A minibinder for a putative Rhodanobacter membrane protein

A helical methionine, with a long and flexible nonpolar side chain, marked the site on the target, a putative membrane protein from an unclassified Rhodanobacter. The binder was a 63-residue helical miniprotein.

Target sequence: MTMRYSQRALVSALFLGFAWTSAAQSDNTGGGKGGLSAADTVFIENAAKDGMAEVQMGQMAISKSSDDQVKQLAQHIVDDHTKANVALKTLAESKKVSFPSNTANDAQKQSDGLKATKGTSFDQAWSKAMVKDHQDAIKMFTDEGKQTKDTDIQQFVKTTLPTLKSHLESAQKLAAVPDARDKAMDQATKSMSSTMDNTPASVSTAKASAAIPVPAPTAATGAKH

Starting binder: MYDFSEKENKELFKEYQKLMSEKGKHDVSYFDAQLLLTKLQKEAGGKLNSVEDVIKAMKKALA

Backbone model:
């Protein structure tokens, strides 16, 4: 009954900002004084770019959608990715890693394409994009959490993954309403269940940055063993 | 930065840099600008729908 260590309150758990900031100072040794690897630096850059892109996409849904549930998820995405990027910027500065100056090019093209959609298709297209984006992010964060020696990055991954999974679940429900109920869900499930585990939380490839969750680039079949 | 076009977002970032430099801050990032704009949109209830409206809000907030 004394479970007050790492995990406490779910709700206030949005913050993030409180817990791991103090932990970073206590275990600043990076799990045995390991410095940042090239993979760690790439993760920071891609996570930052993805987070800024998700905020931009969330703002678009807040302004264009007339569906209250889409707007509600979009607001959560804006709030949560903004907070995650605040934390990530602090982490990057402490490691002397530059924070990127723009979003990924794929995100801008995706945003432009969605901006051009009319009427009834926007909510579905946005929800499908959020499913794919969050599947990619969960893969990237999971892979980084397994391979990084840096305890600050480990903590950032552990703190952020539950939020990404919550966003994914909400986006999947929105994408499944009317037409996409079968195809979008089927694609996402196959990508995760056929390659790594029965749970969507575990992925083996660090390709989650801007990659679509479609398993084409990681050749999920290749990791089939 | 926000749901505007790439050209508009670059214009917004340049204006943010200008306003911050007038306050003595010259090492601001694109994310810092996004953070401010996100806060301003929340305060405006999502009603800052043009680059001009955003710039006006930025000037007021940074005054």
């Amino acid at each position: 009954m004394t479970m007050r260590y790492s995990q406490r309150a779910l709700v206030s758990a949005l913050f993030l900002g409180f817990a791991w900031t103090s932990a970073a100072q206590s275990d600043n040794t990076g799990g045995g004084k390991g410095g940042l690897s090239a993979a760690d630096t790439v993760f920071i850059e891609n996570a930052a770019k993805d987070g800024m892109a998700e905020v931009q996409m969330g703002q678009m849904a807040i302004s264009k959608s007339s569906d209250d549930q889409v707007k509600q998820l979009a607001q959560h995405i804006v709030d949560d990715h903004t907070k995650a990027n605040v934390a990530l910027k602090t982490l990057a500065e402490s490691k002397k890693v530059s924070f990127p100056s723009n979003t990924a090019n794929d995100a801008q093209k995706q945003s432009d394409g969605l901006k051009a959609t009319k009427g009834t298709s926007f909510d579905q297209a946005w929800s499908k994009a959020m499913v794919k984006d969050h599947q990619d992010a969960i893969k990237m964060f999971t892979d980084e959490g397994k391979q990084t020696k840096d305890t600050d990055i480990q903590q950032f991954v552990k703190t952020t993954l539950p939020t990404l999974k919550s966003h994914l679940e909400s986006a999947q429900k929105l994408a499944a309403v009317p037409d996409a109920r079968d195809k979008a869900m089927d694609q996402a499930t196959k990508s995760m269940s056929s390659t790594m585990d029965n749970t969507p939380a575990s992925v083996s490839t660090a390709k989650a940055s801007a990659a679509i969750p479609v398993p084409a680039p990681t050749a999920a079949t290749g990791a089939k063993h | 930065m926000y749901d505007f076009s790439e050209k508009e977002n670059k214009e917004l970032f340049k204006e943010y840099q200008k306003l911050m430099s007038e306050k003595g801050k010259h090492d601001v990032s694109y994310f810092d600008a996004q953070l401010l704009l996100t806060k301003l949109q929340k305060e405006a209830g999502g009603k800052l729908n043009s680059v001009e409206d955003v710039i006006k809000a930025m000037k007021k907030a940074l005054a």

That methionine was target M52, and binder Y30, F31 and Q34 gathered around it from helix 2. On the same helix, D32 and K42 formed salt bridges with target K89 and D79. The binder's N-terminal loop lay along target Q59, M60 and S63.

Nothing was measured at the bench: every structure and outcome was computed by a prediction model. A script chose the binder mutations, and each variant was built on and compared with the template, the best design up to that point.

Variant 1. S5P + T38S came out behind in the prediction. Loop residue S5 had only grazed target Q108 and K115, while T38 on helix 2 had brushed target V55, Q59, V78 and T82. The variant could not be placed reliably on the target. Proline restricts the backbone and serine lacks threonine's methyl group, but such faint contacts did not explain the loss.

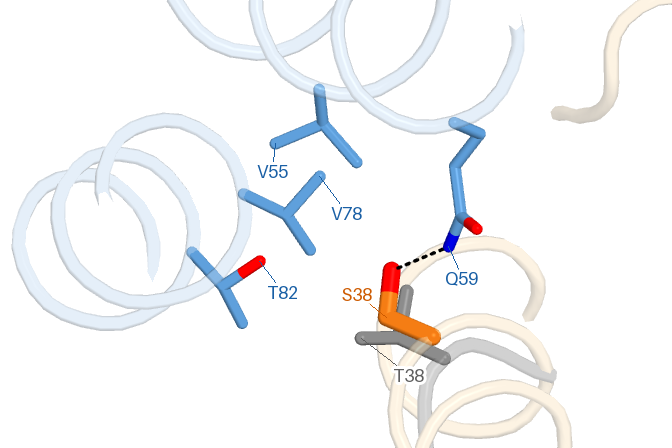
T38S beside target V55, Q59, V78 and T82, with the old side chain gray, the new one orange and the target blue. In every panel, a dashed line is a polar contact in that particular model; a bond that most other predictions lack is treated as absent in the text.

Variant 2. D3N + E6S + D32V underperformed in silico. The binder shifted, and N3 kept the hydrogen bond to target S63 while adding a backbone one to target K115. On helix 1, S6 traded contact with target Q108 for hydrogen bonds to target D112. V32, being uncharged, lost the salt bridge to target K89 and found no steady partner. The new hydrogen bonds may have been too little compensation.

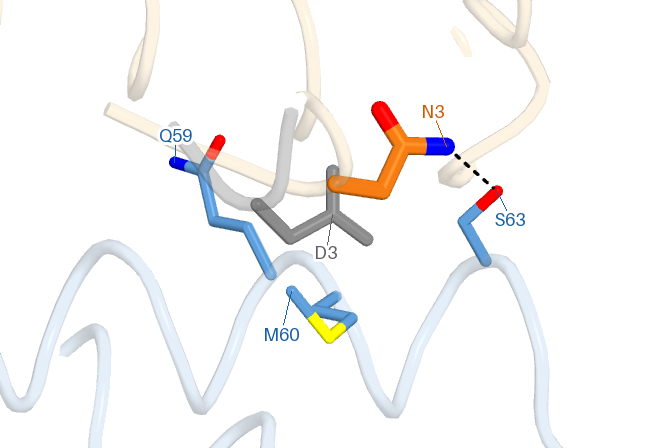
D3N near target Q59, M60 and S63, with the old binder laid onto the new pose.

Variant 3. With N9I + F31Y, the design fell behind in the prediction and had no dependable pose. N9 on helix 1 had scarcely met the target, whereas F31 had nestled among target M52, N85, V86, K89 and F99. That largely nonpolar pocket may have had no room or partner for a tyrosine hydroxyl, though N9I could also have contributed.

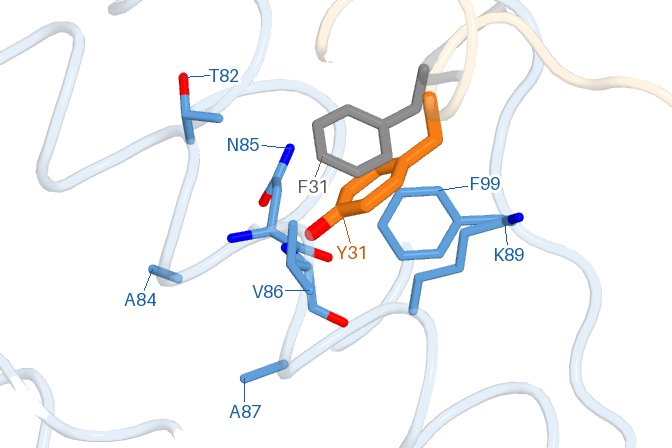
F31Y among target N85, V86, K89 and F99, overlaid on the template's pose.

Variant 4. Y30W + F31H came out far behind in the prediction. Y30 had rested against target M52 and S101, next to the F31 pocket, and with both rings replaced the model found no convincing placement. Tryptophan is bulkier than tyrosine, and histidine is smaller and more polar than phenylalanine, so either could have spoiled the fit.

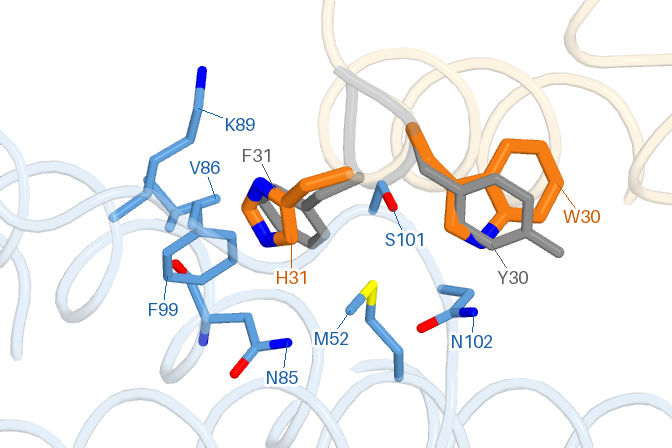
Y30W + F31H near target M52, K89, F99 and S101, overlaid on the template's pose.

Variant 5. E6D + T38E underperformed by a wide margin in silico, leaving the pose uncertain. The shorter aspartate may have fallen short of target Q108, which E6 had touched. Glutamate at 38 brought length and charge toward target V55 and V78, perhaps in a space better suited to a compact, partly nonpolar residue.

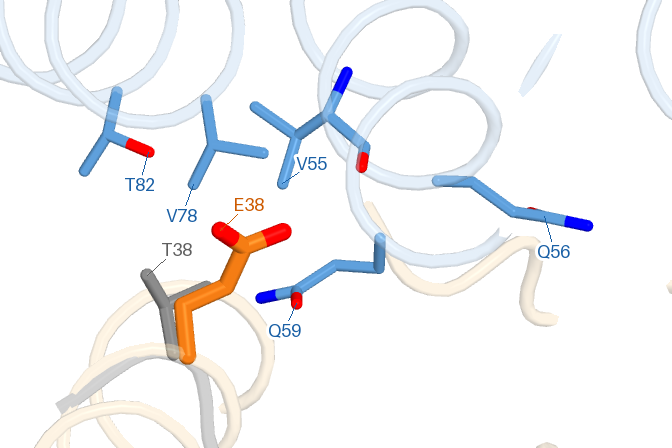
T38E beside target V55, Q59, V78 and T82, overlaid on the template's pose.

Variant 6. For Y30N + D32F, the prediction put the design far behind, without a trustworthy pose. Asparagine removed the ring that had covered target M52, and phenylalanine removed the charge paired with target K89. Both losses were plausible causes, and this variant could not separate them.

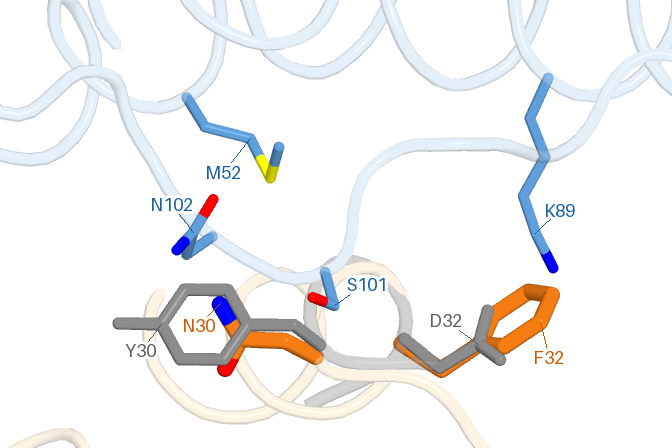
Y30N + D32F near target M52, K89 and S101, overlaid on the template's pose.

Variant 7. E6P + Q41A came out about level in the prediction and was not kept. P6 preserved the contact with target Q108 and added target D112, while binder D3 reached target K64. On helix 2, Q41 had lacked a steady partner, and A41 merely skimmed target Q59. Position 6 apparently did not need a negative charge.

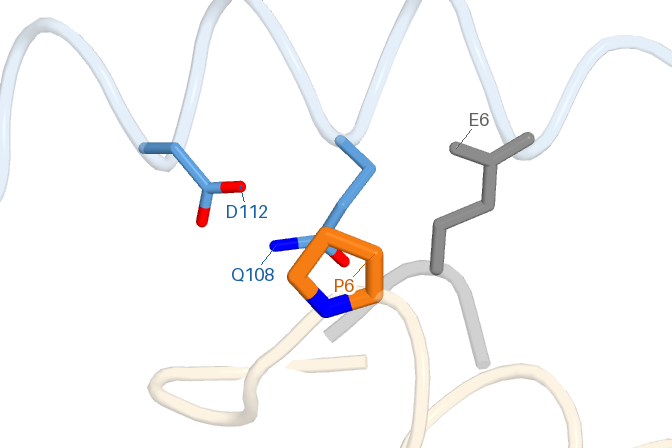
E6P beside target Q108 and D112.

Variant 8. D3F + K10E far outperformed the template in silico and replaced it. D3 had touched target M60 and hydrogen-bonded to target S63; F3 gave up that bond and spread across target Q59, M60 and S63. Hydrogen bonds appeared from the backbones of binder Y2 and F4 to target Q56 and Q108, respectively, and from binder N49 to target S63. Position 10, on helix 1, had no steady contact before or after. The ring may have helped seat the loop, but an indirect effect of the charge reversal remained possible.

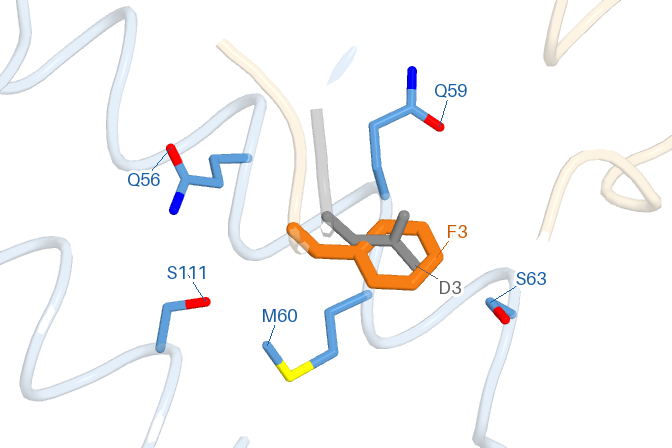
D3F with target Q56, Q59, M60 and S63.

Variant 9. F4W + Y30R landed far behind in the prediction. In the loop, W4 kept the backbone hydrogen bond to target Q108 and gained contact with target K115. R30 lay against target S101 and N102, just as Y30 did in the template. The contacts offered no clear explanation, although a flexible, charged arginine may have been a poor substitute for a flat ring.

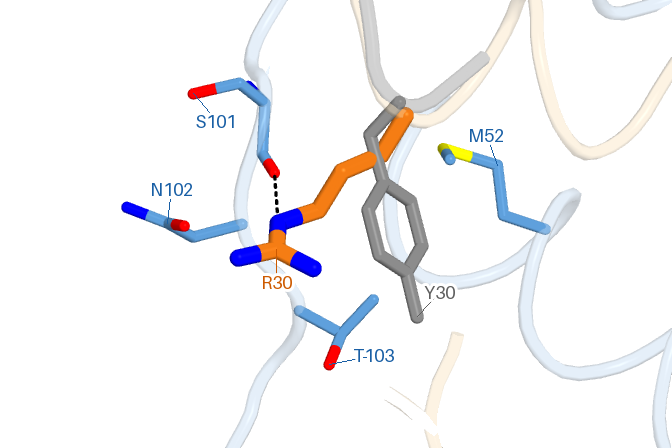
Y30R near target M52, S101, N102 and T103.

Variant 10. F31V + Q34R badly underperformed in silico, and no reliable pose emerged. Valine was probably too small to span the pocket between target M52 and F99. Q34 had leaned on target M52 and V55 and hydrogen-bonded to the M52 backbone, so arginine also introduced a charge over a nonpolar patch.

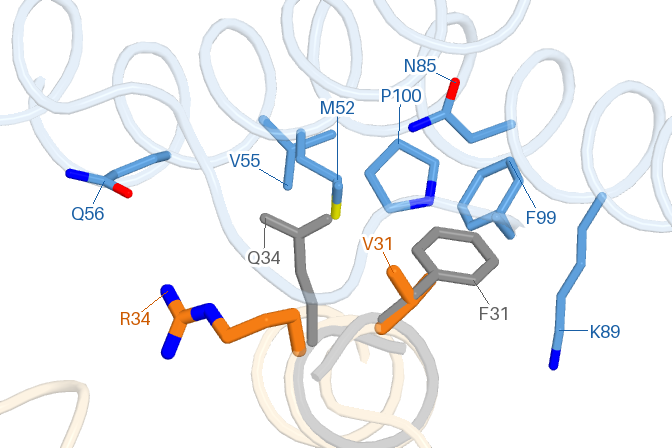
F31V + Q34R near target M52, V55, K89 and F99, overlaid on the template's pose.

Variant 11. Q34F + L37Y + K39L came out ahead in the prediction and became the template. F34 lost the hydrogen bond but covered target M52, V55 and Q56. Further along helix 2, L39 met target F15, T82 and V86, where K39 had held no steady contact; position 37 still had none. The pose shifted, bringing binder Y16 against target F15 and binder M20 and K25 to target L16, while binder M1 and Y2 lost their hydrogen bonds to target Q56. Burying more nonpolar surface probably outweighed those losses, though no single mutation could be credited.

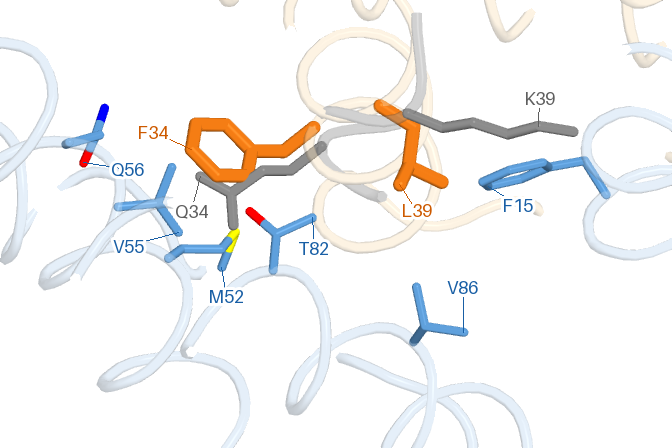
Q34F + K39L with target F15, M52, V55, T82 and V86, with the old binder laid onto the new pose.

Variant 12. N9L + L35I outperformed the template in silico and was carried forward. L9 only brushed target Q56, and I35 on helix 2 kept leucine's partners, target F15, N85, V86 and K89. Binder Y37 now lay against target Q59 and hydrogen-bonded to it, and binder D32 pressed against target K89. Meanwhile, binder T38 lost target T82 and binder L39 lost target F15. A small reseating of the helix may have helped, but the mutated residues' own contacts did not explain the gain.

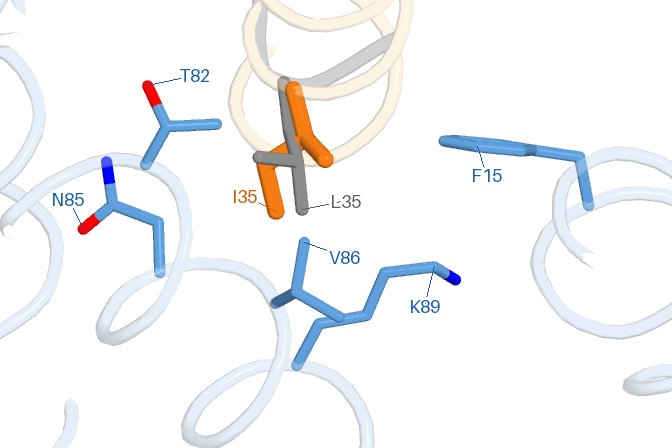
L35I among target F15, N85, V86 and K89.

Variant 13. F3D + E6Q roughly tied in the prediction, so the template stayed. D3 gave up the ring's contacts with target Q56 and Q59, kept target M60 and formed a salt bridge with target K115. Q6 touched target Q108 as E6 had. In this setting phenylalanine at 3 was not essential, perhaps because the charge pair made up for the lost packing.

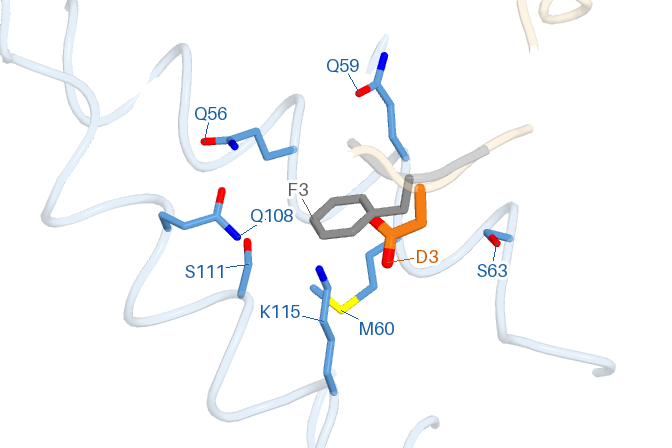
F3D near target Q56, Q59, M60 and K115.

Variant 14. F3V + E6T + F31E finished far behind in the prediction, with no credible placement. The smaller residues at 3 and 6 may have loosened contacts around target M60 and Q108. The likelier cause was F31E, which put a charge where the ring had sat among target A48, M52, N85, L88, K89 and F99, although it was not tested alone.

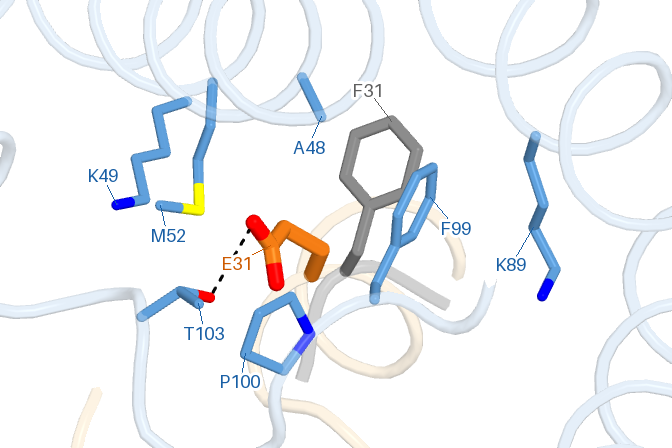
F31E near target A48, M52, K89 and F99, overlaid on the template's pose.

Variant 15. F3A + F34E underperformed heavily in silico. A3 made only glancing contact with target Q59, M60 and S63, offering neither a ring nor a charge. E34 hydrogen-bonded to target Q56 but lost target V55 and set a carboxylate against target M52. Binder T38 regained target T82, but binder Y37 let go of target Q59, and binder M1 lost its backbone hydrogen bond to target S63. Thinner packing at both mutated positions probably contributed.

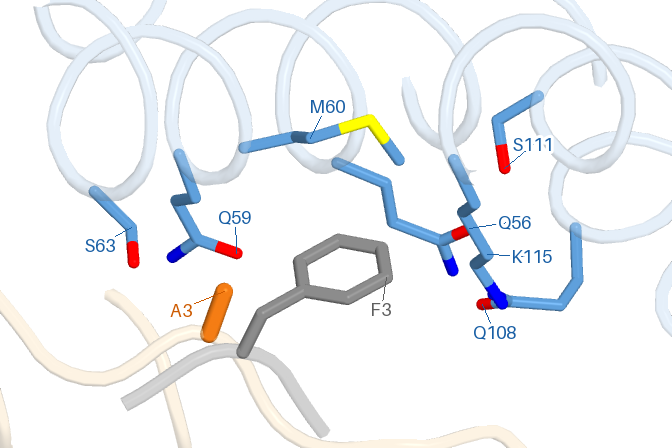
F3A near target Q56, Q59, M60 and S63.

The best design was variant 12, which carried D3F + N9L + K10E + Q34F + L35I + L37Y + K39L. It came out far ahead of the starting binder in the prediction, with a confidently modelled interface.

Final binder: MYFFSEKELEELFKEYQKLMSEKGKHDVSYFDAFILYTLLQKEAGGKLNSVEDVIKAMKKALA

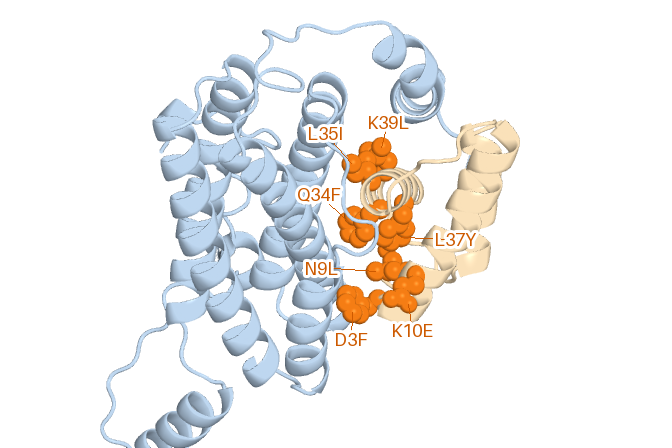
The final complex, with the target pale blue, the binder pale orange and side chains that differ from the start as orange spheres.

The predictions favored a nonpolar face on binder helix 2, centered on target M52. F31 filled the pocket running from M52 to target F99, flanked by the rings of Y30 and F34. Every variant that replaced F31 or Y30 fell behind, though always alongside other mutations. Aliphatic binder residues suited the adjoining surface, with I35 and L39 on target V86, L36 on target V11 and F15, and M20 and L62 on target L16.

Around that core, the favored design kept binder D32 and K42 paired with target K89 and D79, the latter pair never having been tested. It also had a compact T38 against target V55 and Y37 hydrogen-bonded to target Q59. The N-terminal end was more permissive: variants with phenylalanine or aspartate at 3, and glutamate, glutamine or proline at 6, held their ground. The changes the predictions argued against were smaller or more polar residues at 31, charges at 30, 34 or 38, and loss of the acid at 32.